User: The target is an acetyltransferase from Serratia marcescens, with this sequence: MTEREKLLSGLEYNSRDEELIALYHRARALTKSLEALDSHQADEKNRLLGELFGSWGEASWIETPFWCDYGQHVRIGKNCFINVNAVFLDCNTITIGDNTLIGPQRANLHAESSAEGR

The starting minibinder is: MKLELESVQVDKENKTAVLKYSYTDDDSGMSLTIIVAVSYDDDDDDDEVDDETLRKAYKKAERYIEQHR

Co-folded model of the target and the binder:
């Protein structure tokens, strides 16, 4: 059993394993590239997110900056909105279902819609 | 330091819980949303996450904050 397989199974694992360290540093490089993008580069952003995350669903959006340990153990469905400063501690698989809103600004949409943008 | 648990989702197939926390840094006012996946024991077949699993998840989120302050 590889150390990554142990990690994803909730077993004791060696966090200094070469595969896990490589995934960790790859995530650092991809998130740095994501933060460097111009705000209008949505196609490149989606391409990099698909490389970073285990899955990145259609029509989803995430604000930078964000953190993930590995990225490859994060699965994000369709039509999600993830606000700034999200932290994914994906030592096991994180699955975010379709149409999920994450972050405090989306939690306030109900109150703002009743106020009609006042 | 104050971590507030916002939600818990149980994945019975993988015997994992996904917990979402909010954190605000008192000094800077910066807010984080911390999402943690942890394994849990399979002794219980309901949707509730036991206290041990909640403590494991809280500890992981707390460690992230301490390492990145």
């Amino acid at each position: 059993m590889t150390e990554r397989e142990k990690l994803l199974s909730g077993l004791e694992y060696n966090s200094r394993d070469e595969e896990l360290i490589a995934l960790y540093h790859r995530a650092r490089a991809l998130t740095k590239s994501l933060e460097a993008l111009d705000s209008h580069q949505a196609d490149e952003k989606n391409r990099l997110l698909g490389e970073l995350f285990g899955s990145w669903g259609e029509a989803s959006w995430i604000e930078t900056p964000f953190w993930c340990d590995y990225g490859q153990h994060v699965r994000i469905g369709k039509n999600c909105f993830i606000n700034v400063n999200a932290v994914f501690l994906d030592c096991n698989t994180i699955t975010i279902g379709d149409n999920t809103l994450i972050g405090p600004q989306r939690a306030n949409l109900h109150a703002e819609s009743s106020a009609e943008g006042r | 330091m104050k971590l507030e648990l916002e939600s818990v989702q149980v994945d019975k197939e993988n015997k994992t819980a996904v917990l979402k926390y909010s954190y605000t840094d008192d000094d800077s006012g910066m807010s984080l949303t911390i999402i943690v996946a942890v394994s849990y024991d399979d002794d219980d077949d309901d949707d509730e996450v036991d206290d041990e699993t909640l403590r494991k998840a809280y500890k992981k989120a707390e460690r992230y904050i301490e390492q990145h302050r």

Every structure here, like every gain, loss or tie, is a computed estimate rather than a measurement.

What does L32K/T33N/I35A/V36L do to the binder?

Expert: It scores below the starting design. The binder sits differently, and N33 lacks the backbone hydrogen bonds T33 makes with target N85 and V87. A35 no longer reaches target F88, I94 and I102, and K32 has no stable contact. L36 adds target V87, but weaker strand pairing and lost packing probably outweigh that.

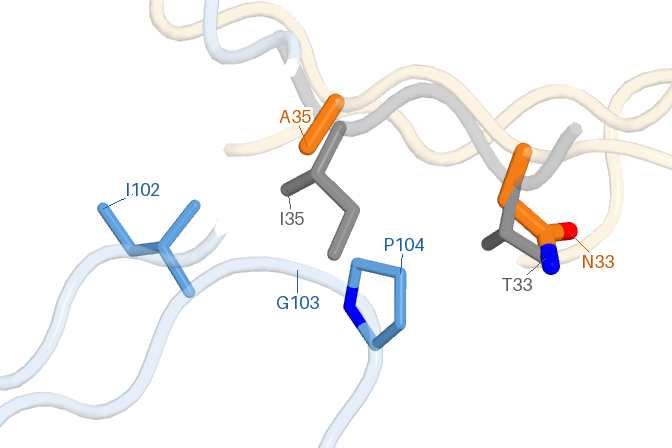
I35A and T33N by target I102, G103 and P104, with the old binder overlaid on the new pose, old side chains gray, new ones orange and target residues blue. Here and below, any dashes link polar atoms that lie close in one sampled model; the description keeps to bonds found in a majority of the models.

User: What about S31T/L32F/I34L/A37G?

Expert: This design scores level with the start. T31 adds contact with target P104, while F32 loses target V87 and L34 loses target L89. Without a side chain, G37 only grazes target N92 and I94, where A37 packs. Small gains and losses may cancel.

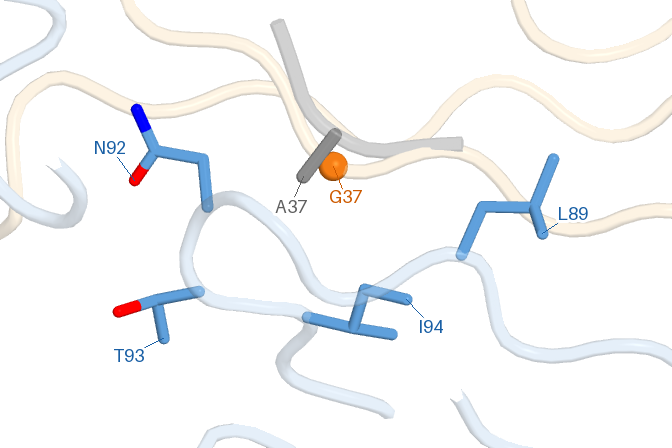
A37G beside target L89, N92, T93 and I94.

User: And V8I/V18F/M30E/H68Y?

Expert: That scores far below the start. V18 rests against target I94, whereas the bulkier F18 merely brushes target T95. Y68 loses the contact H68 has with target W67. Binder positions 8 and 30 make no lasting contact either way, so the two lost contacts are the likelier causes.

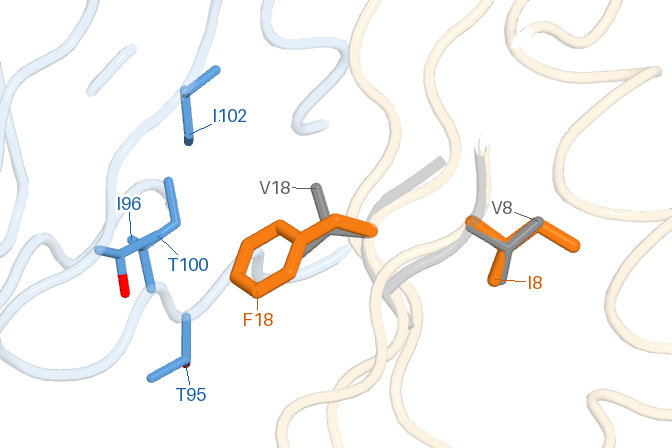
V18F and V8I near target T95, I96, T100 and I102, with the old binder overlaid on the new pose.

User: How does S31N/T33I/I35L fare?

Expert: It ties with the start. All three positions keep their backbone hydrogen bonds, which need no particular side chain. I33 adds target G103, and L35 trades target I102 for I96 while staying against F88 and I94. Leucine seems to suit this hydrophobic patch much as isoleucine does.

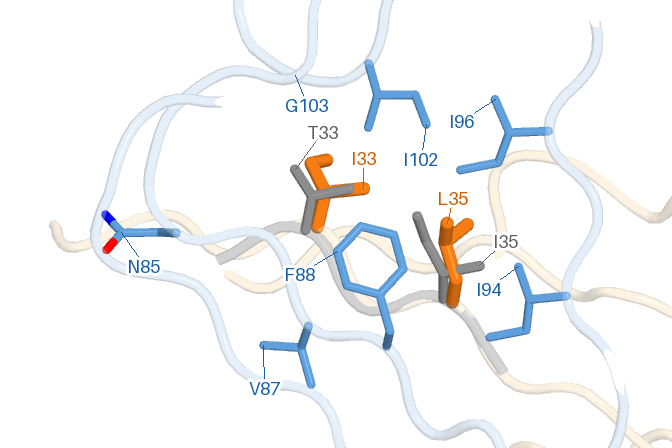
I35L and T33I among target N85, V87, F88, I94, I96, I102 and G103.

User: What happens with Q9P/V18L/T33S/A37L?

Expert: It scores far below the start. No reliable placement emerges, so there are no new contacts to compare. Proline may disrupt the binder's first strand, and L37 may crowd target N92 and I94 where alanine fits, but both ideas are speculative.

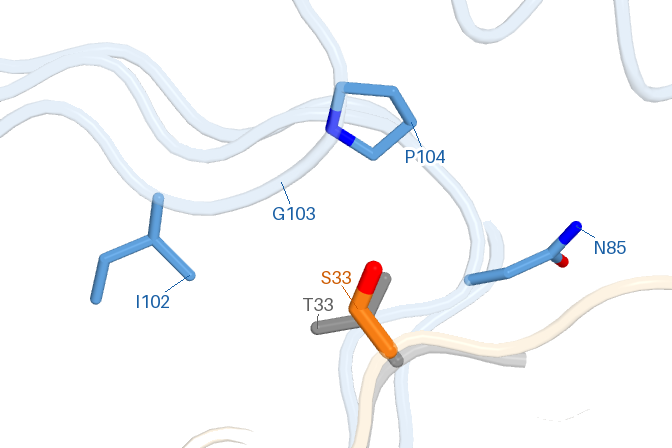
T33S with target N85, I102, G103 and P104.

User: And S31T/L32I/Y64E?

Expert: This also lands far below the start. Y64, on the binder's helix, covers target W67, V87 and L89. E64 keeps only L89 and brings a negative charge near target D69, which probably repels it. T31 also loses the backbone hydrogen bond to target N85, and I32 loses target V87.

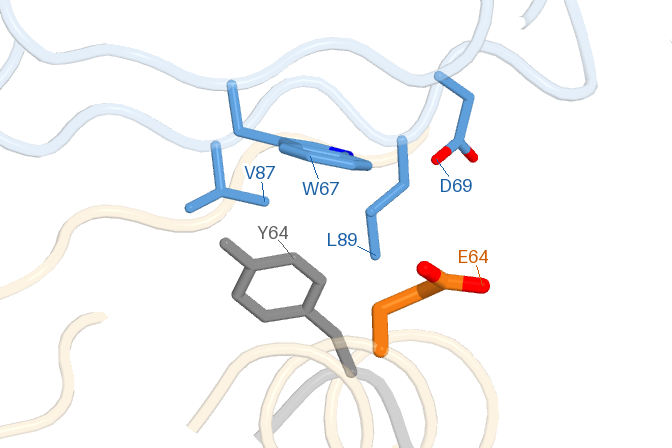
Y64E facing target W67, D69, V87 and L89.

User: What does V18T/L32V/T33S give?

Expert: A score below the start. S33 preserves the strand pairing and hydrogen bonds to the backbone of target G103, but gives up packing on target I102. The polar T18 only skims target I94, and the shorter V32 misses target V87. The new bond apparently cannot repay the lost hydrophobic contact.

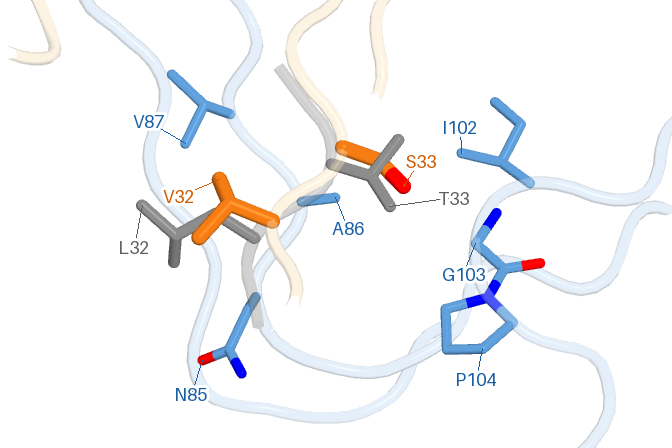
T33S and L32V by target N85, A86, V87, I102, G103 and P104.

User: How about M30E/E52K/Y64W/Q67A?

Expert: It scores about the same as the start. W64 covers target W67, V87 and L89 just as tyrosine does, suggesting that either aromatic ring serves. E30 barely reaches target N85, and binder positions 52 and 67 stay off the interface.

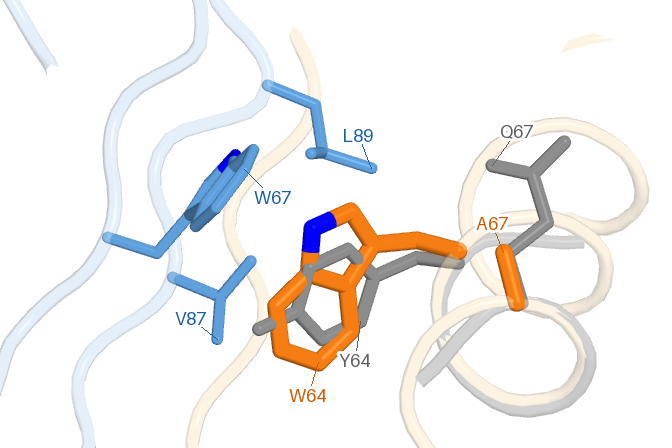
Y64W and Q67A near target W67, V87 and L89.

User: And I34Q/S39T/Y64R/H68L?

Expert: The score falls far below the start. The binder has no dependable docking position, so any explanation is tentative. I34 and Y64 both lie over target V87 and L89, a nonpolar surface that polar glutamine and charged arginine plausibly suit poorly.

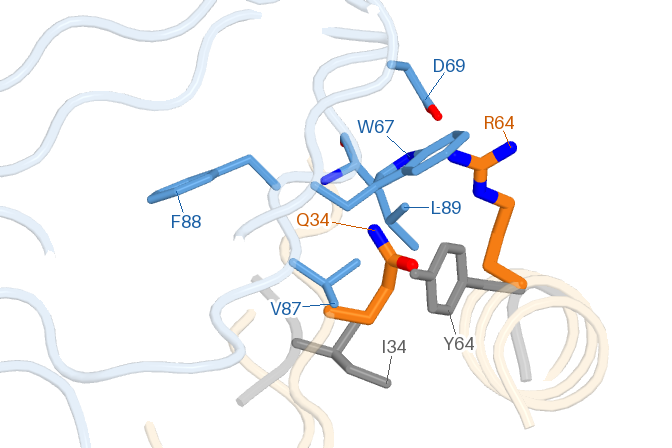
Y64R and I34Q overlaid on the earlier pose, by target W67, D69, V87, F88 and L89.

User: What comes of Q9E/M30E/I35Y/V36I?

Expert: It scores far below the start. The contacts do not explain why. Y35 keeps everything I35 touches and adds target I96, I36 stays on target L89, and E9 loses only a faint touch on target T95. Tyrosine might fit that patch awkwardly, but nothing isolates it.

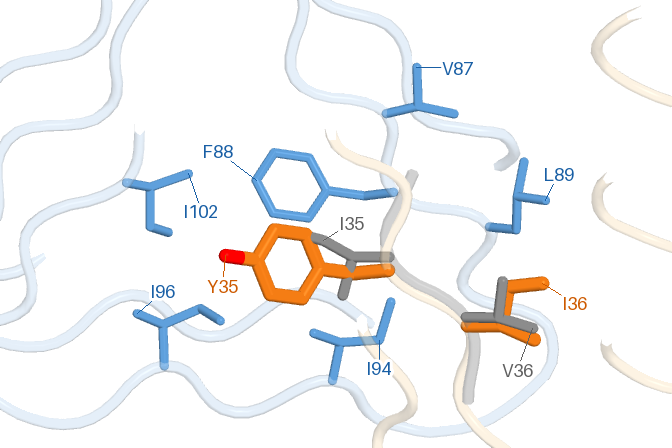
I35Y and V36I against target V87, F88, L89, I94, I96 and I102.

User: And S31R/L32D/I34A/S39A?

Expert: This one comes in far below the start. The binder takes another pose, in which R31 loses the bond to target N85, and A39 touches target N92 without serine's hydrogen bond. Charged D32 and small A34 both leave target V87, and A34 also leaves L89, probably removing an important hydrophobic anchor.

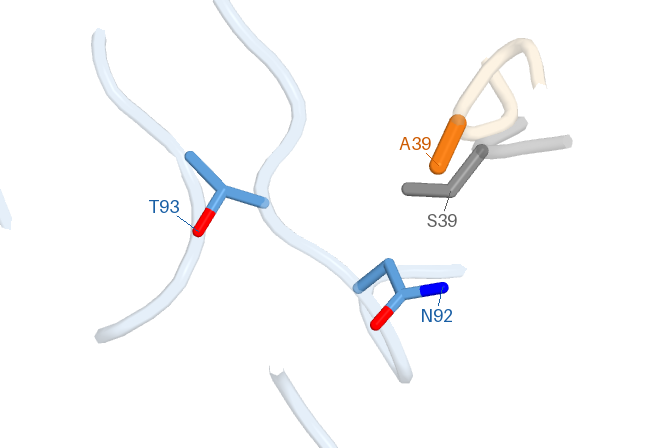
S39A near target N92 and T93, with the old binder overlaid on the new pose.

User: How does Q9R/L32Y/A61V do?

Expert: It scores above the start and becomes the best design so far, carrying all three replacements forward. Where Q9 hardly meets target T95, the longer R9 hydrogen bonds to both its backbone and side chain, and binder D11 bonds to T95 too. These bonds may explain the gain, since Y32 keeps only target N85, V61 still just grazes target L89, and binder V18 loosens from target I94.

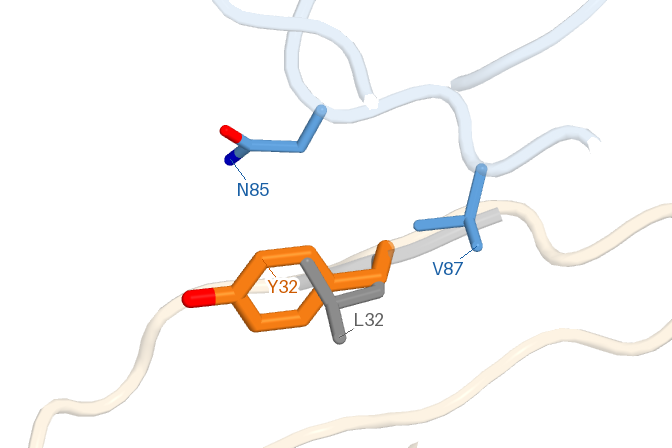
L32Y beside target N85 and V87.

User: From there, what about Y32N/V36I/A37T/Y64E?

Expert: It scores far below the best design so far. E64 again abandons target W67 and V87. N32 and T37 gain hydrogen bonds to the target backbone, but T37 leaves target I94, and binder R9 and D11 each lose a bond to target T95. Losing the aromatic ring at binder position 64 is a recurring suspect.

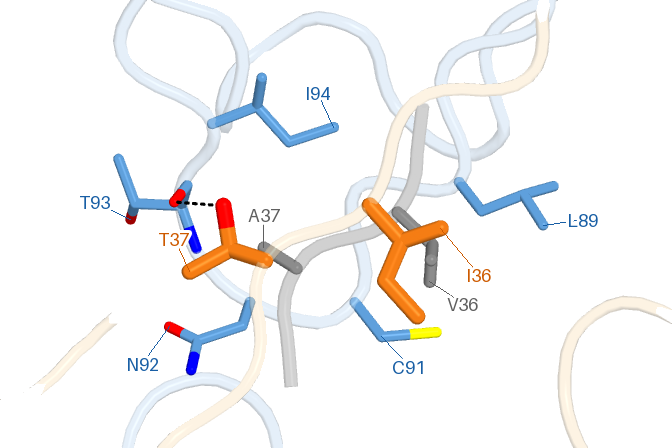
A37T and V36I by target L89, C91, N92, T93 and I94.

User: And V18I/D25N/S39A/Y64W?

Expert: This scores above the best design so far and takes its place, with all four replacements kept. One carbon larger than valine, I18 packs against target I94 and T95, a plausible source of the gain. W64 preserves tyrosine's contacts, binder Y32 picks up target V87, and N25 stays clear of the target. The gain comes despite A39 losing a hydrogen bond to target G10 and binder R9 losing one to target T95.

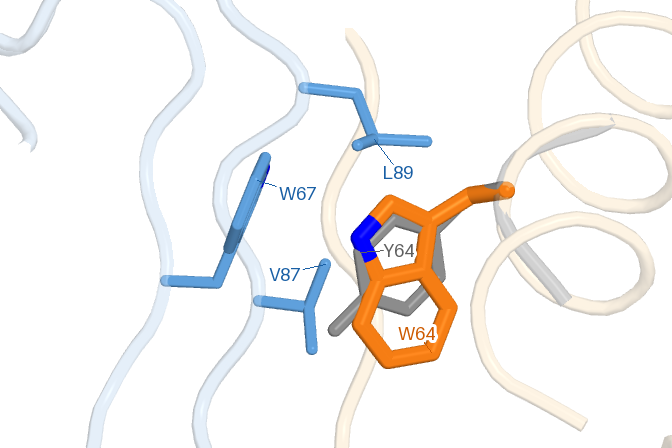
Y64W over target W67, V87 and L89.

User: What does R9Y/Y32K/T33I/K60A do?

Expert: It scores far below the best design so far. The pose shifts, Y9 loses the backbone bond to target T95, and A60 leaves target C91. K32 keeps tyrosine's contacts, but I33 loses target N85 and I102. Since T33I also appears in a tied design, that loss may reflect the shift more than isoleucine itself.

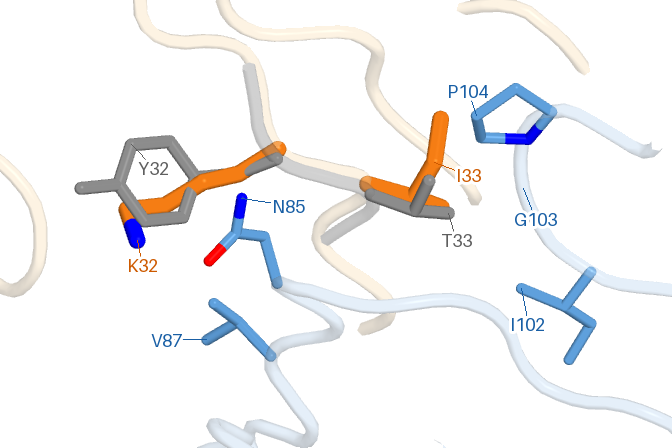
T33I and Y32K near target N85, V87, I102, G103 and P104.

User: How about I34F/I35L/H68N?

Expert: That scores below the best design so far. F34 still covers target V87 and L89, and L35 adds target I96. However, N68 loses target W67, binder Y32 moves from target V87 to W67, and binder K60 leaves target C91. With I35L tolerated earlier, the bulk of F34 or the missing histidine seems more likely responsible.

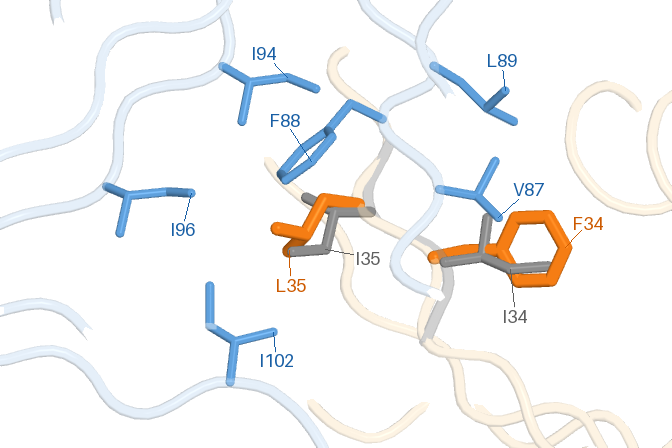
I35L and I34F against target V87, F88, L89, I94, I96 and I102.

User: And S31Y/V38S/A39Y/W64M?

Expert: It ends up far below the best design so far. The binder docks elsewhere, with M64 on target L101, I102 and G103, away from tryptophan's site. Y31 loses the bond to target N85, Y39 leaves the area of target N92, and S38 makes no steady contact. Removing one ring and adding two elsewhere may undo the fit.

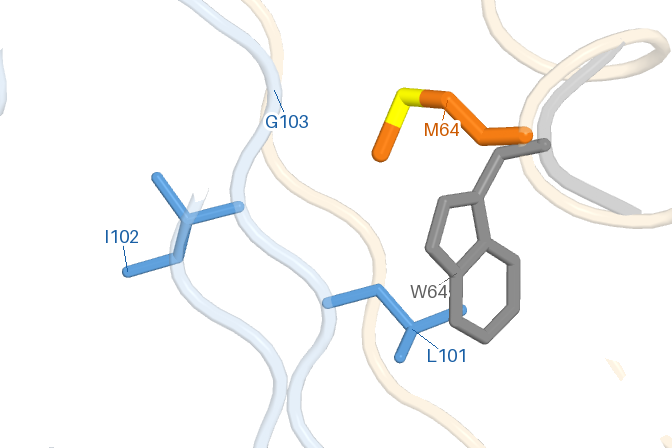
W64M by target L101, I102 and G103, with the old binder overlaid on the new pose.

User: What about T16V/M30E/S31E/Y32F?

Expert: It scores on a par with the best design so far, which stays unchanged. V16 still meets target N92, E30 grazes target N85 as methionine does, and E31 keeps its backbone bond to N85. F32 loses target V87 and binder I18 loses target T95, apparently at little cost.

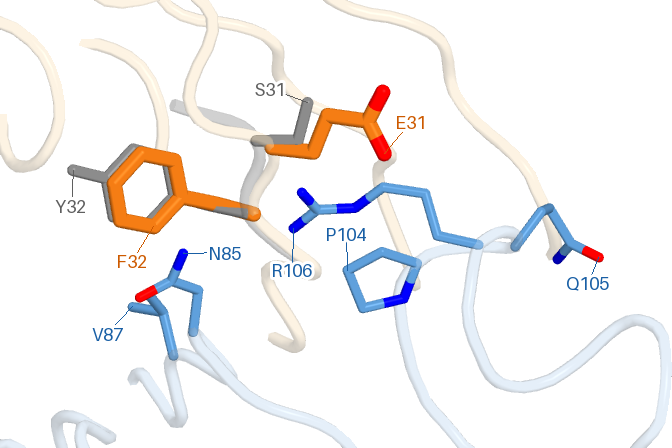
S31E and Y32F near target N85, V87, P104, Q105 and R106.

User: Which design is best overall?

Expert: The one carrying Q9R/V18I/D25N/L32Y/S39A/A61V/Y64W, which scores far above the start and has a confidently predicted interface: MKLELESVRVDKENKTAILKYSYTNDDSGMSYTIIVAVAYDDDDDDDEVDDETLRKAYKKVERWIEQHR

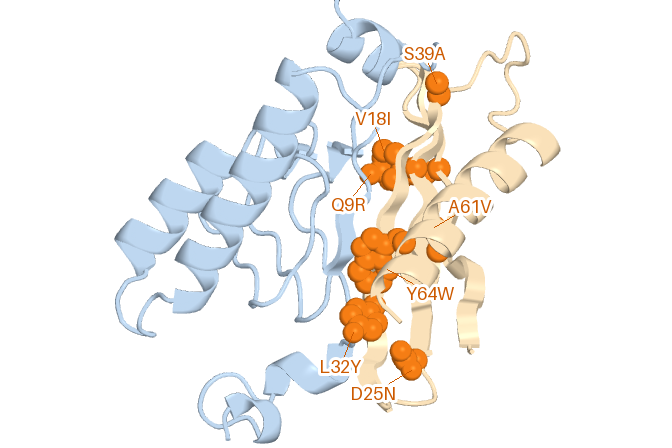
The final complex, with the target pale blue, the binder pale orange and side chains that differ from the start as orange spheres.

User: What does this target want from a binder?

Expert: The predictions favor a strand that pairs with target N85, V87 and L89 through the backbones of binder positions 33 and 35. On one face, threonine or isoleucine at 33 meets target I102, isoleucine or leucine at 35 fills the patch at target F88 and I94, and 37 stays small. On the other, medium aliphatic residues at 34 and 36 cover target V87 and L89, and tyrosine or phenylalanine suits 32.

From the binder's helix, they favor tryptophan or tyrosine at 64 over target W67, V87 and L89, with H68 alongside. Near target I94 and T95, they favor binder I18 for packing, and R9 and D11 for hydrogen bonds.

Because the replacements come in groups, individual effects remain inferences. The patterns to avoid are charge at binder position 64, especially an acid near target D69, polar or tiny residues at 34, very small or aromatic ones at 35, and anything that unsettles the strand pairing.